# Minibinder design against a gammaproteobacterial response regulator

Target, a response regulator from Gammaproteobacteria: MSEHTDILSDAERAALAAVSAPPPARPVVLVVDDNPVNSEALMLYLKSKGIDGMTADGAQEALFKLHWEPRIALMITDLRMQPEDGLYLIHKVREMQEADRAALSIIVVSGDTDVKEAVDVMHLGVVDFLLKPVDLAKLLELVKRELKLA

Starting binder: QIYIGVDPEYGRVNLGMVKDIEFKGHKVKVYIVLRAYKKGNGIVQEPYFFPNAKDKEIREELEKYFDENYDKLIEEYKEYFEKLVKIAKKLQ

In silico complex, binder last:
């Protein structure tokens, strides 16, 4: 009952009141993995290289953030996730109404080699399909190229 | 946690928060957010309640509850959304 009448903490109210101008539009990478250790580690790596990032803990949170954060210009997703997997996520992205969302650059990371699944992923127009363990230098090169960074 | 996203090309502002709750023994992140954008001389407001739960049945049950009780929830959070609209107007 009381939670429904006051849902913002004092710090959250102060942060909202402090907002005065939109930040410059910078591209953001969305890292999707249902293991938060993996997604946070990759996000922190990208941030250490000057690339803004955010995470999602699965397909549904990823889809929500893609709808809500227009700065997301690239998604890096694990294929094995629960309850909905990475293939489900990519299908849903390609079905989105906004053309820039449907055409989103996607890099897939997976630890297995199911040939049919890899073909299905590539038919959905992903940038690259990387096997674990991921070469972080190669991943960074792909990310910079997709975001058009130097 | 306050979420703020701005899209200058489309004149959209997305504001809100994530609230952690527990429902039937499951942790759920509930996004309580407003998307606001210009249309003519006015502001279109699109409030949303999104329950992010790992358990699919729990998520679907909460989605149904939010859908069925949307108008009630909007009225309950009226002051919150009014504050977000004022902020969105300053950002556009």
């Amino acid at each position: 009952m009381s939670e429904h009448t006051d849902i913002l903490s004092d710090a959250e109210r102060a942060a909202l009141a402090a907002v005065s101008a939109p930040p410059p539009a910078r591209p953001v990478v969305l890292v999707v993995d249902d293991n938060p250790v993996n997604s946070e580690a990759l996000m922190l790596y990208l941030k250490s290289k000057g690339i803004d990032g955010m995470t999602a803990d699965g397909a549904q949170e990823a889809l929500f953030k893609l709808h809500w954060e227009p700065r997301i210009a690239l998604m890096i997703t694990d294929l094995r996730m629960q309850p909905e997997d990475g293939l489900y996520l990519i299908h849903k992205v390609r079905e989105m109404q906004e053309a820039d969302r449907a055409a989103l650059s996607i890099i897939v990371v997976s630890g297995d080699t199911d040939v049919k699944e890899a073909v299905d992923v590539m038919h959905l127009g992903v940038v690259d399909f990387l096997l674990k363990p991921v070469d972080l230098a190669k991943l960074l090169e792909l990310v910079k190229r997709e975001l058009k960074l130097a | 946690q306050i979420y703020i996203g701005v899209d200058p090309e489309y004149g959209r502002v997305n504001l809100g928060m994530v609230k952690d709750i527990e429902f039937k023994g499951h942790k759920v992140k509930v996004y309580i957010v407003l998307r606001a954008y210009k249309k003519g001389n006015g502001i279109v407001q699109e409030p949303y309640f999104f329950p992010n739960a790992k358990d699919k049945e729990i998520r679907e049950e909460l989605e149904k509850y939010f859908d069925e009780n949307y108008d009630k929830l909007i009225e309950e959070y009226k002051e919150y959304f009014e504050k977000l609209v004022k902020i969105a107007k300053k950002l556009q």

All structures and outcomes here reflect how a computer model saw the interface, and none were measured in a lab.

## The binder's first strands and long helix

The first variant put histidine in place of the binder's Tyr3 and methionine in place of Arg12, and was predicted to be harmful. Tyr3 had rested on the target's Trp68 and hydrogen-bonded to its Glu69, while Arg12 had grazed its Glu98. The variant could not be placed reliably, leaving the cause unclear, and the starting design remained the current lead.

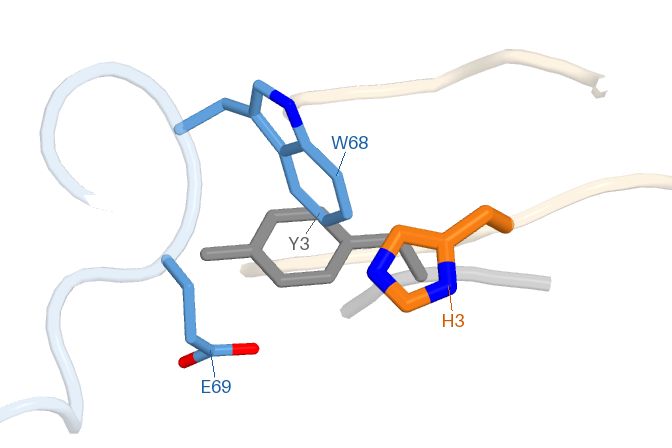
Histidine in place of binder Tyr3 near target Trp68 and Glu69, with the old side chain gray, the new one orange and target residues blue. Dashes in these pictures mark polar contacts in a single prediction; the text follows the consensus of the predictions, so the two can differ.

With phenylalanine in place of Leu84 in the binder's helix, computed binding went up. The leucine had only brushed the target's Leu16, and the phenylalanine made no lasting contact. The effect may have been indirect: the pose shifted, and binder Arg12 gained a salt bridge to target Asp100. This became the current lead.

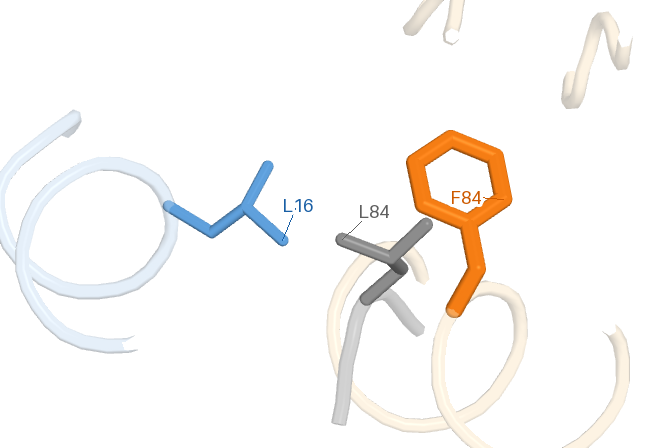
Phenylalanine in place of binder Leu84, with target Leu16.

Valine in place of the binder's Gly5, together with leucine in place of Tyr10, had a negative predicted effect. Val5 packed against the target's Trp68 and Pro70, which glycine had hardly reached, but Leu10 lost the tyrosine's contact with target Asp100. That acidic neighbor may have offered leucine little. Neither substitution was kept.

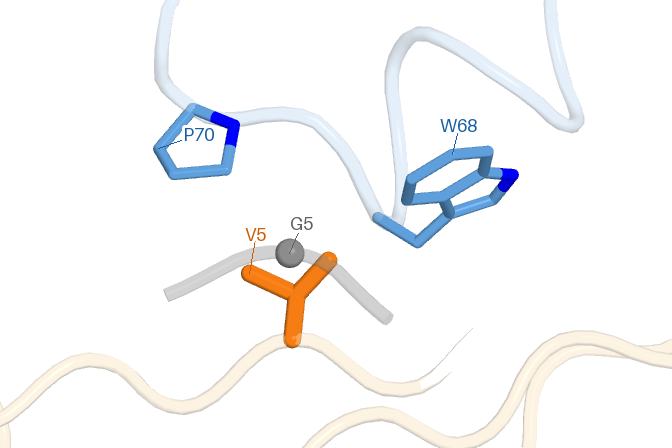
Valine in place of binder Gly5, with target Trp68 and Pro70.

## Around the target's Phe64 and Trp68

The modelled interface deteriorated sharply with arginine in place of the binder's Tyr31 and asparagine in place of Lys54, and the pair was dropped. Tyr31 had lain against the target's Gln60, Glu61 and Phe64, whereas Lys54 had scarcely touched its Pro83. Losing the aromatic packing seemed the likelier cause, but no dependable pose emerged to check this.

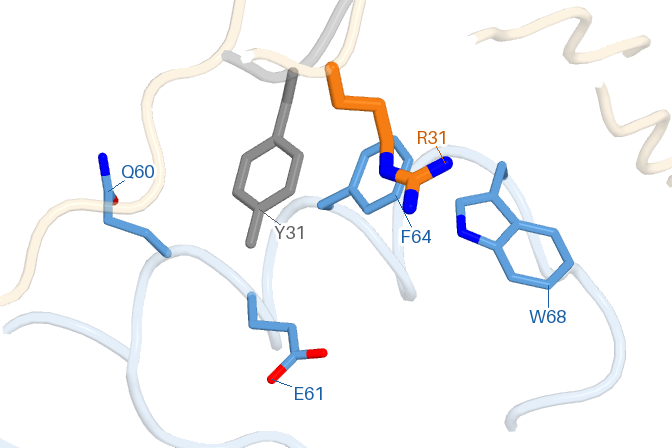
Arginine in place of binder Tyr31, laid onto the earlier pose, with target Gln60, Glu61, Phe64 and Trp68.

Leucine in place of the binder's Ile4 and lysine in place of Tyr10 were jointly predicted to be helpful. Position 4 traded the target's Leu16 for its Ala15. Lys10 formed a salt bridge with target Asp100, where tyrosine had merely packed, so charge pairing plausibly contributed. Both entered the current lead.

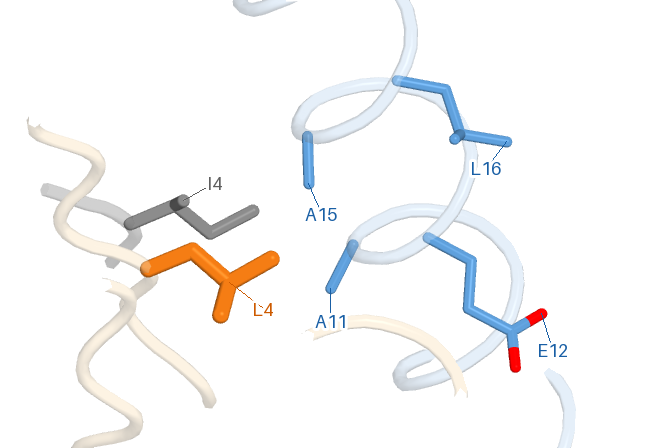
Leucine in place of binder Ile4, with target Ala11, Glu12, Ala15 and Leu16.

Methionine in place of the binder's Tyr3, with histidine in place of Asn14, sent computed binding far down. Met3 still touched the target's Phe64 and Trp68. Asn14 had hydrogen-bonded to the target backbone at His67 and Trp68, but histidine kept only the Trp68 bond, and the pose moved. The small amide may have fitted that backbone better. The current lead stood.

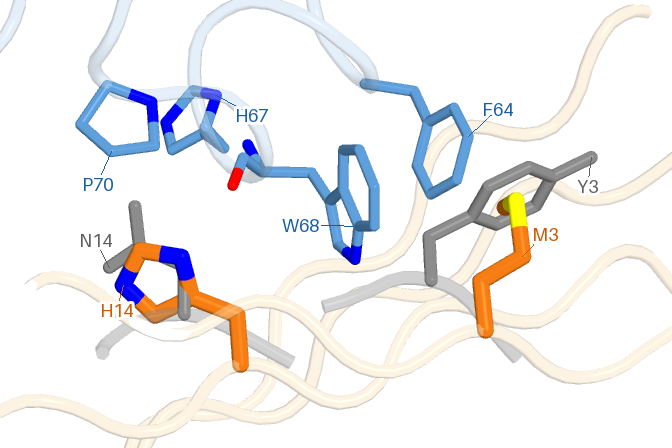
Histidine in place of binder Asn14 and methionine in place of Tyr3, with target Phe64, His67, Trp68 and Pro70.

With alanine in place of the binder's Gly5 and phenylalanine in place of Tyr48, the modelled interface improved. Alanine's methyl group settled on the target's Trp68, and Phe48 stayed against its His67 without the tyrosine's hydrogen bond. Binder Lys10 and Arg12 both gained salt bridges to target Glu98, though Arg12 let go of Asp100. Neither substitution could be credited alone, and both were carried forward.

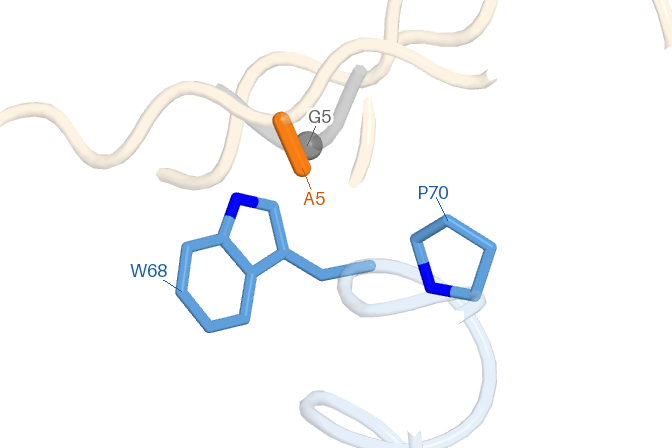
Alanine in place of binder Gly5, with target Trp68 and Pro70.

Methionine in place of the binder's Asn14 and histidine in place of Asn52 were predicted to be harmful, and were discarded. His52 added the target's Pro83 to an existing contact with its Gln60. Met14 packed on target Trp68 and Pro70 but could not reproduce the asparagine's backbone hydrogen bonds, a loss the extra packing apparently failed to offset.

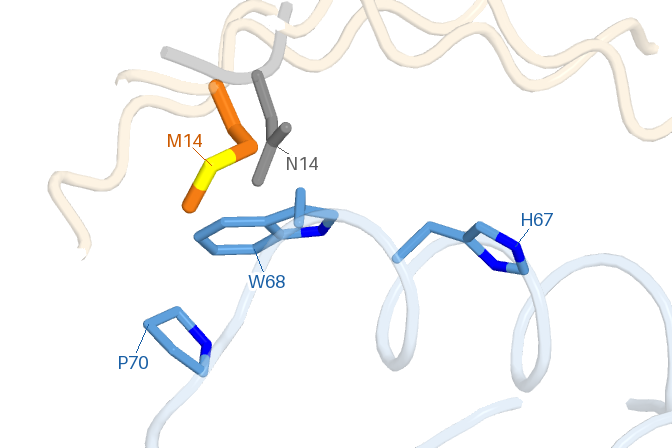
Methionine in place of binder Asn14, with target His67, Trp68 and Pro70.

## The edges of the interface

For glutamate in place of the binder's Arg12 and phenylalanine in place of Lys83, the predicted effect was strongly negative. Lys83 had barely reached the target, while Phe83 packed on its Leu8, Arg13 and Leu16. However, the charge reversal removed the salt bridge from position 12 to target Glu98, and binder Lys10 lost its bridge there too. Those losses probably outweighed the new packing, and the current lead was unchanged.

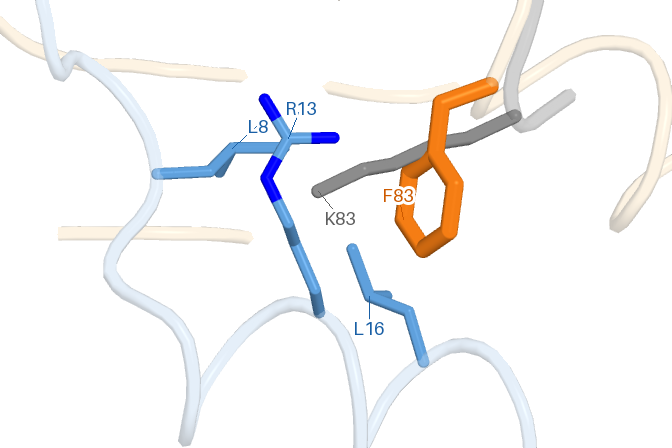
Phenylalanine in place of binder Lys83, the old binder laid onto the new pose, with target Leu8, Arg13 and Leu16.

Computed binding went down with glutamate alone in place of the binder's Arg59. The arginine had made a salt bridge to the target's Glu84 and a hydrogen bond to its Tyr88. Glutamate lost both and put a negative charge beside target Glu84, suggesting repulsion, and the pose shifted. Arg59 was retained.

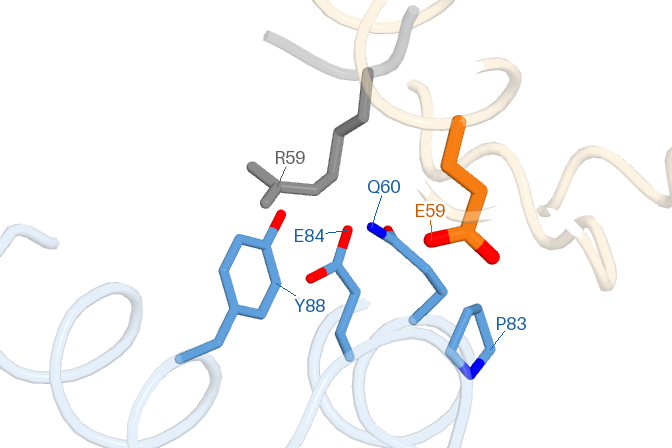
Glutamate in place of binder Arg59, with target Gln60, Pro83, Glu84 and Tyr88.

## The target helix from Gln60 to Trp68 and the neighboring loop

Histidine in place of the binder's Tyr3, this time by itself, was predicted to be harmless, with no real gain. It lost contact with the target's Phe64 but kept the packing and backbone hydrogen bond with its Trp68. A smaller ring thus seemed sufficient in this setting, though the current lead kept tyrosine.

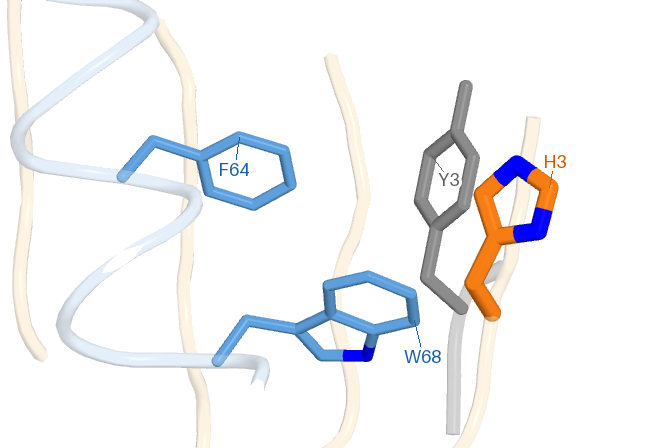
Histidine in place of binder Tyr3, with target Phe64 and Trp68.

Tyrosine in place of the binder's Phe50 had a negative predicted effect and was not adopted. It preserved the packing on the target's Gln60, Leu63, Phe64 and His67 and added a hydrogen bond to that histidine. The contacts did not explain the decline, though burying a hydroxyl can be costly.

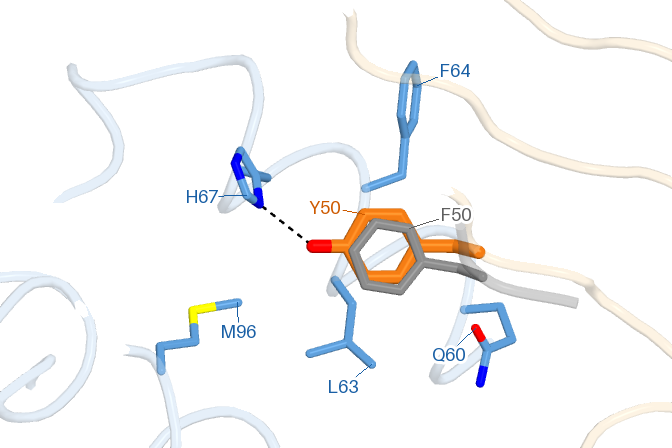
Tyrosine in place of binder Phe50, with target Gln60, Leu63, Phe64, His67 and Met96.

Leucine in place of the binder's Phe50, with phenylalanine in place of Leu91, was predicted to be very harmful. Position 91 touched the target's Val19 either way. Leu50 no longer reached target His67 and the pose shifted, hinting that the smaller side chain underfilled the site. Both were set aside.

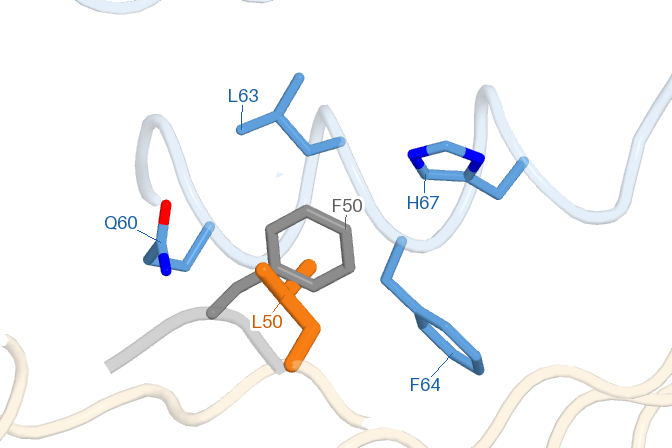
Leucine in place of binder Phe50, with target Gln60, Leu63, Phe64 and His67.

With leucine in place of the binder's Lys56 and leucine in place of Phe84, computed binding went up. Lys56 had made no stable contact, whereas Leu56 packed against the target's Pro83 and Glu84. Binder position 84, back to its starting residue, had no steady contact in either form. The new packing was therefore the likelier contributor, and this variant became the current lead.

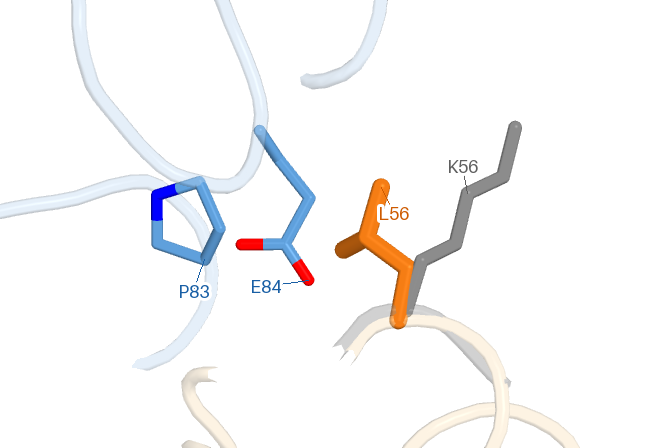
Leucine in place of binder Lys56, with target Pro83 and Glu84.

Serine in place of the binder's Asn14 and leucine in place of Phe50 made the modelled interface deteriorate greatly. Ser14 still touched the target's Trp68 but lost the backbone hydrogen bonds, and Leu50 lost target Gln60 and His67. Both side chains seemed too small for their predecessors' roles, and neither was kept.

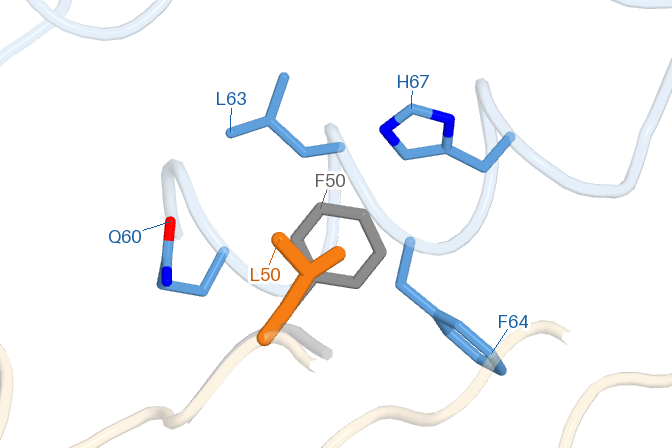
Leucine in place of binder Phe50, the old binder laid onto the new pose, with target Gln60, Leu63, Phe64 and His67.

## What the predictions favor

The best design differed from the start by Leu4, Ala5, Lys10, Phe48 and Leu56. Its predicted binding was far better, and its interface was modelled with confidence.

Final binder: QIYLAVDPEKGRVNLGMVKDIEFKGHKVKVYIVLRAYKKGNGIVQEPFFFPNAKDLEIREELEKYFDENYDKLIEEYKEYFEKLVKIAKKLQ

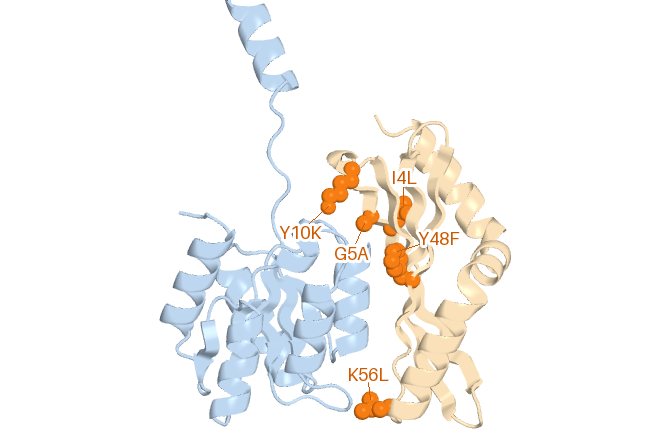
The whole final complex, with the target pale blue, the binder pale orange and side chains that differ from the start as orange spheres.

The predictions favored a largely aromatic binder face over the target helix from Gln60 to Trp68, built from Tyr3, Ala5, Tyr31, Val33, Phe48 and Phe50. Position 50 did best as phenylalanine, while position 3 tolerated histidine. Binder Asn14 supplied hydrogen bonds to the target backbone at His67 and Trp68, and every variant replacing it fared worse, although each carried another substitution.

Around this core, the predictions favored positive side chains at binder positions 10 and 12, facing target Glu98 and Asp100, and at 59, facing target Glu84. A leucine at binder position 56 suited the target's Pro83. They argued against acidic residues at binder positions 12 and 59, arginine at 31, tyrosine or leucine at 50, and giving up the polar contacts at 12 or 14 for extra nonpolar packing.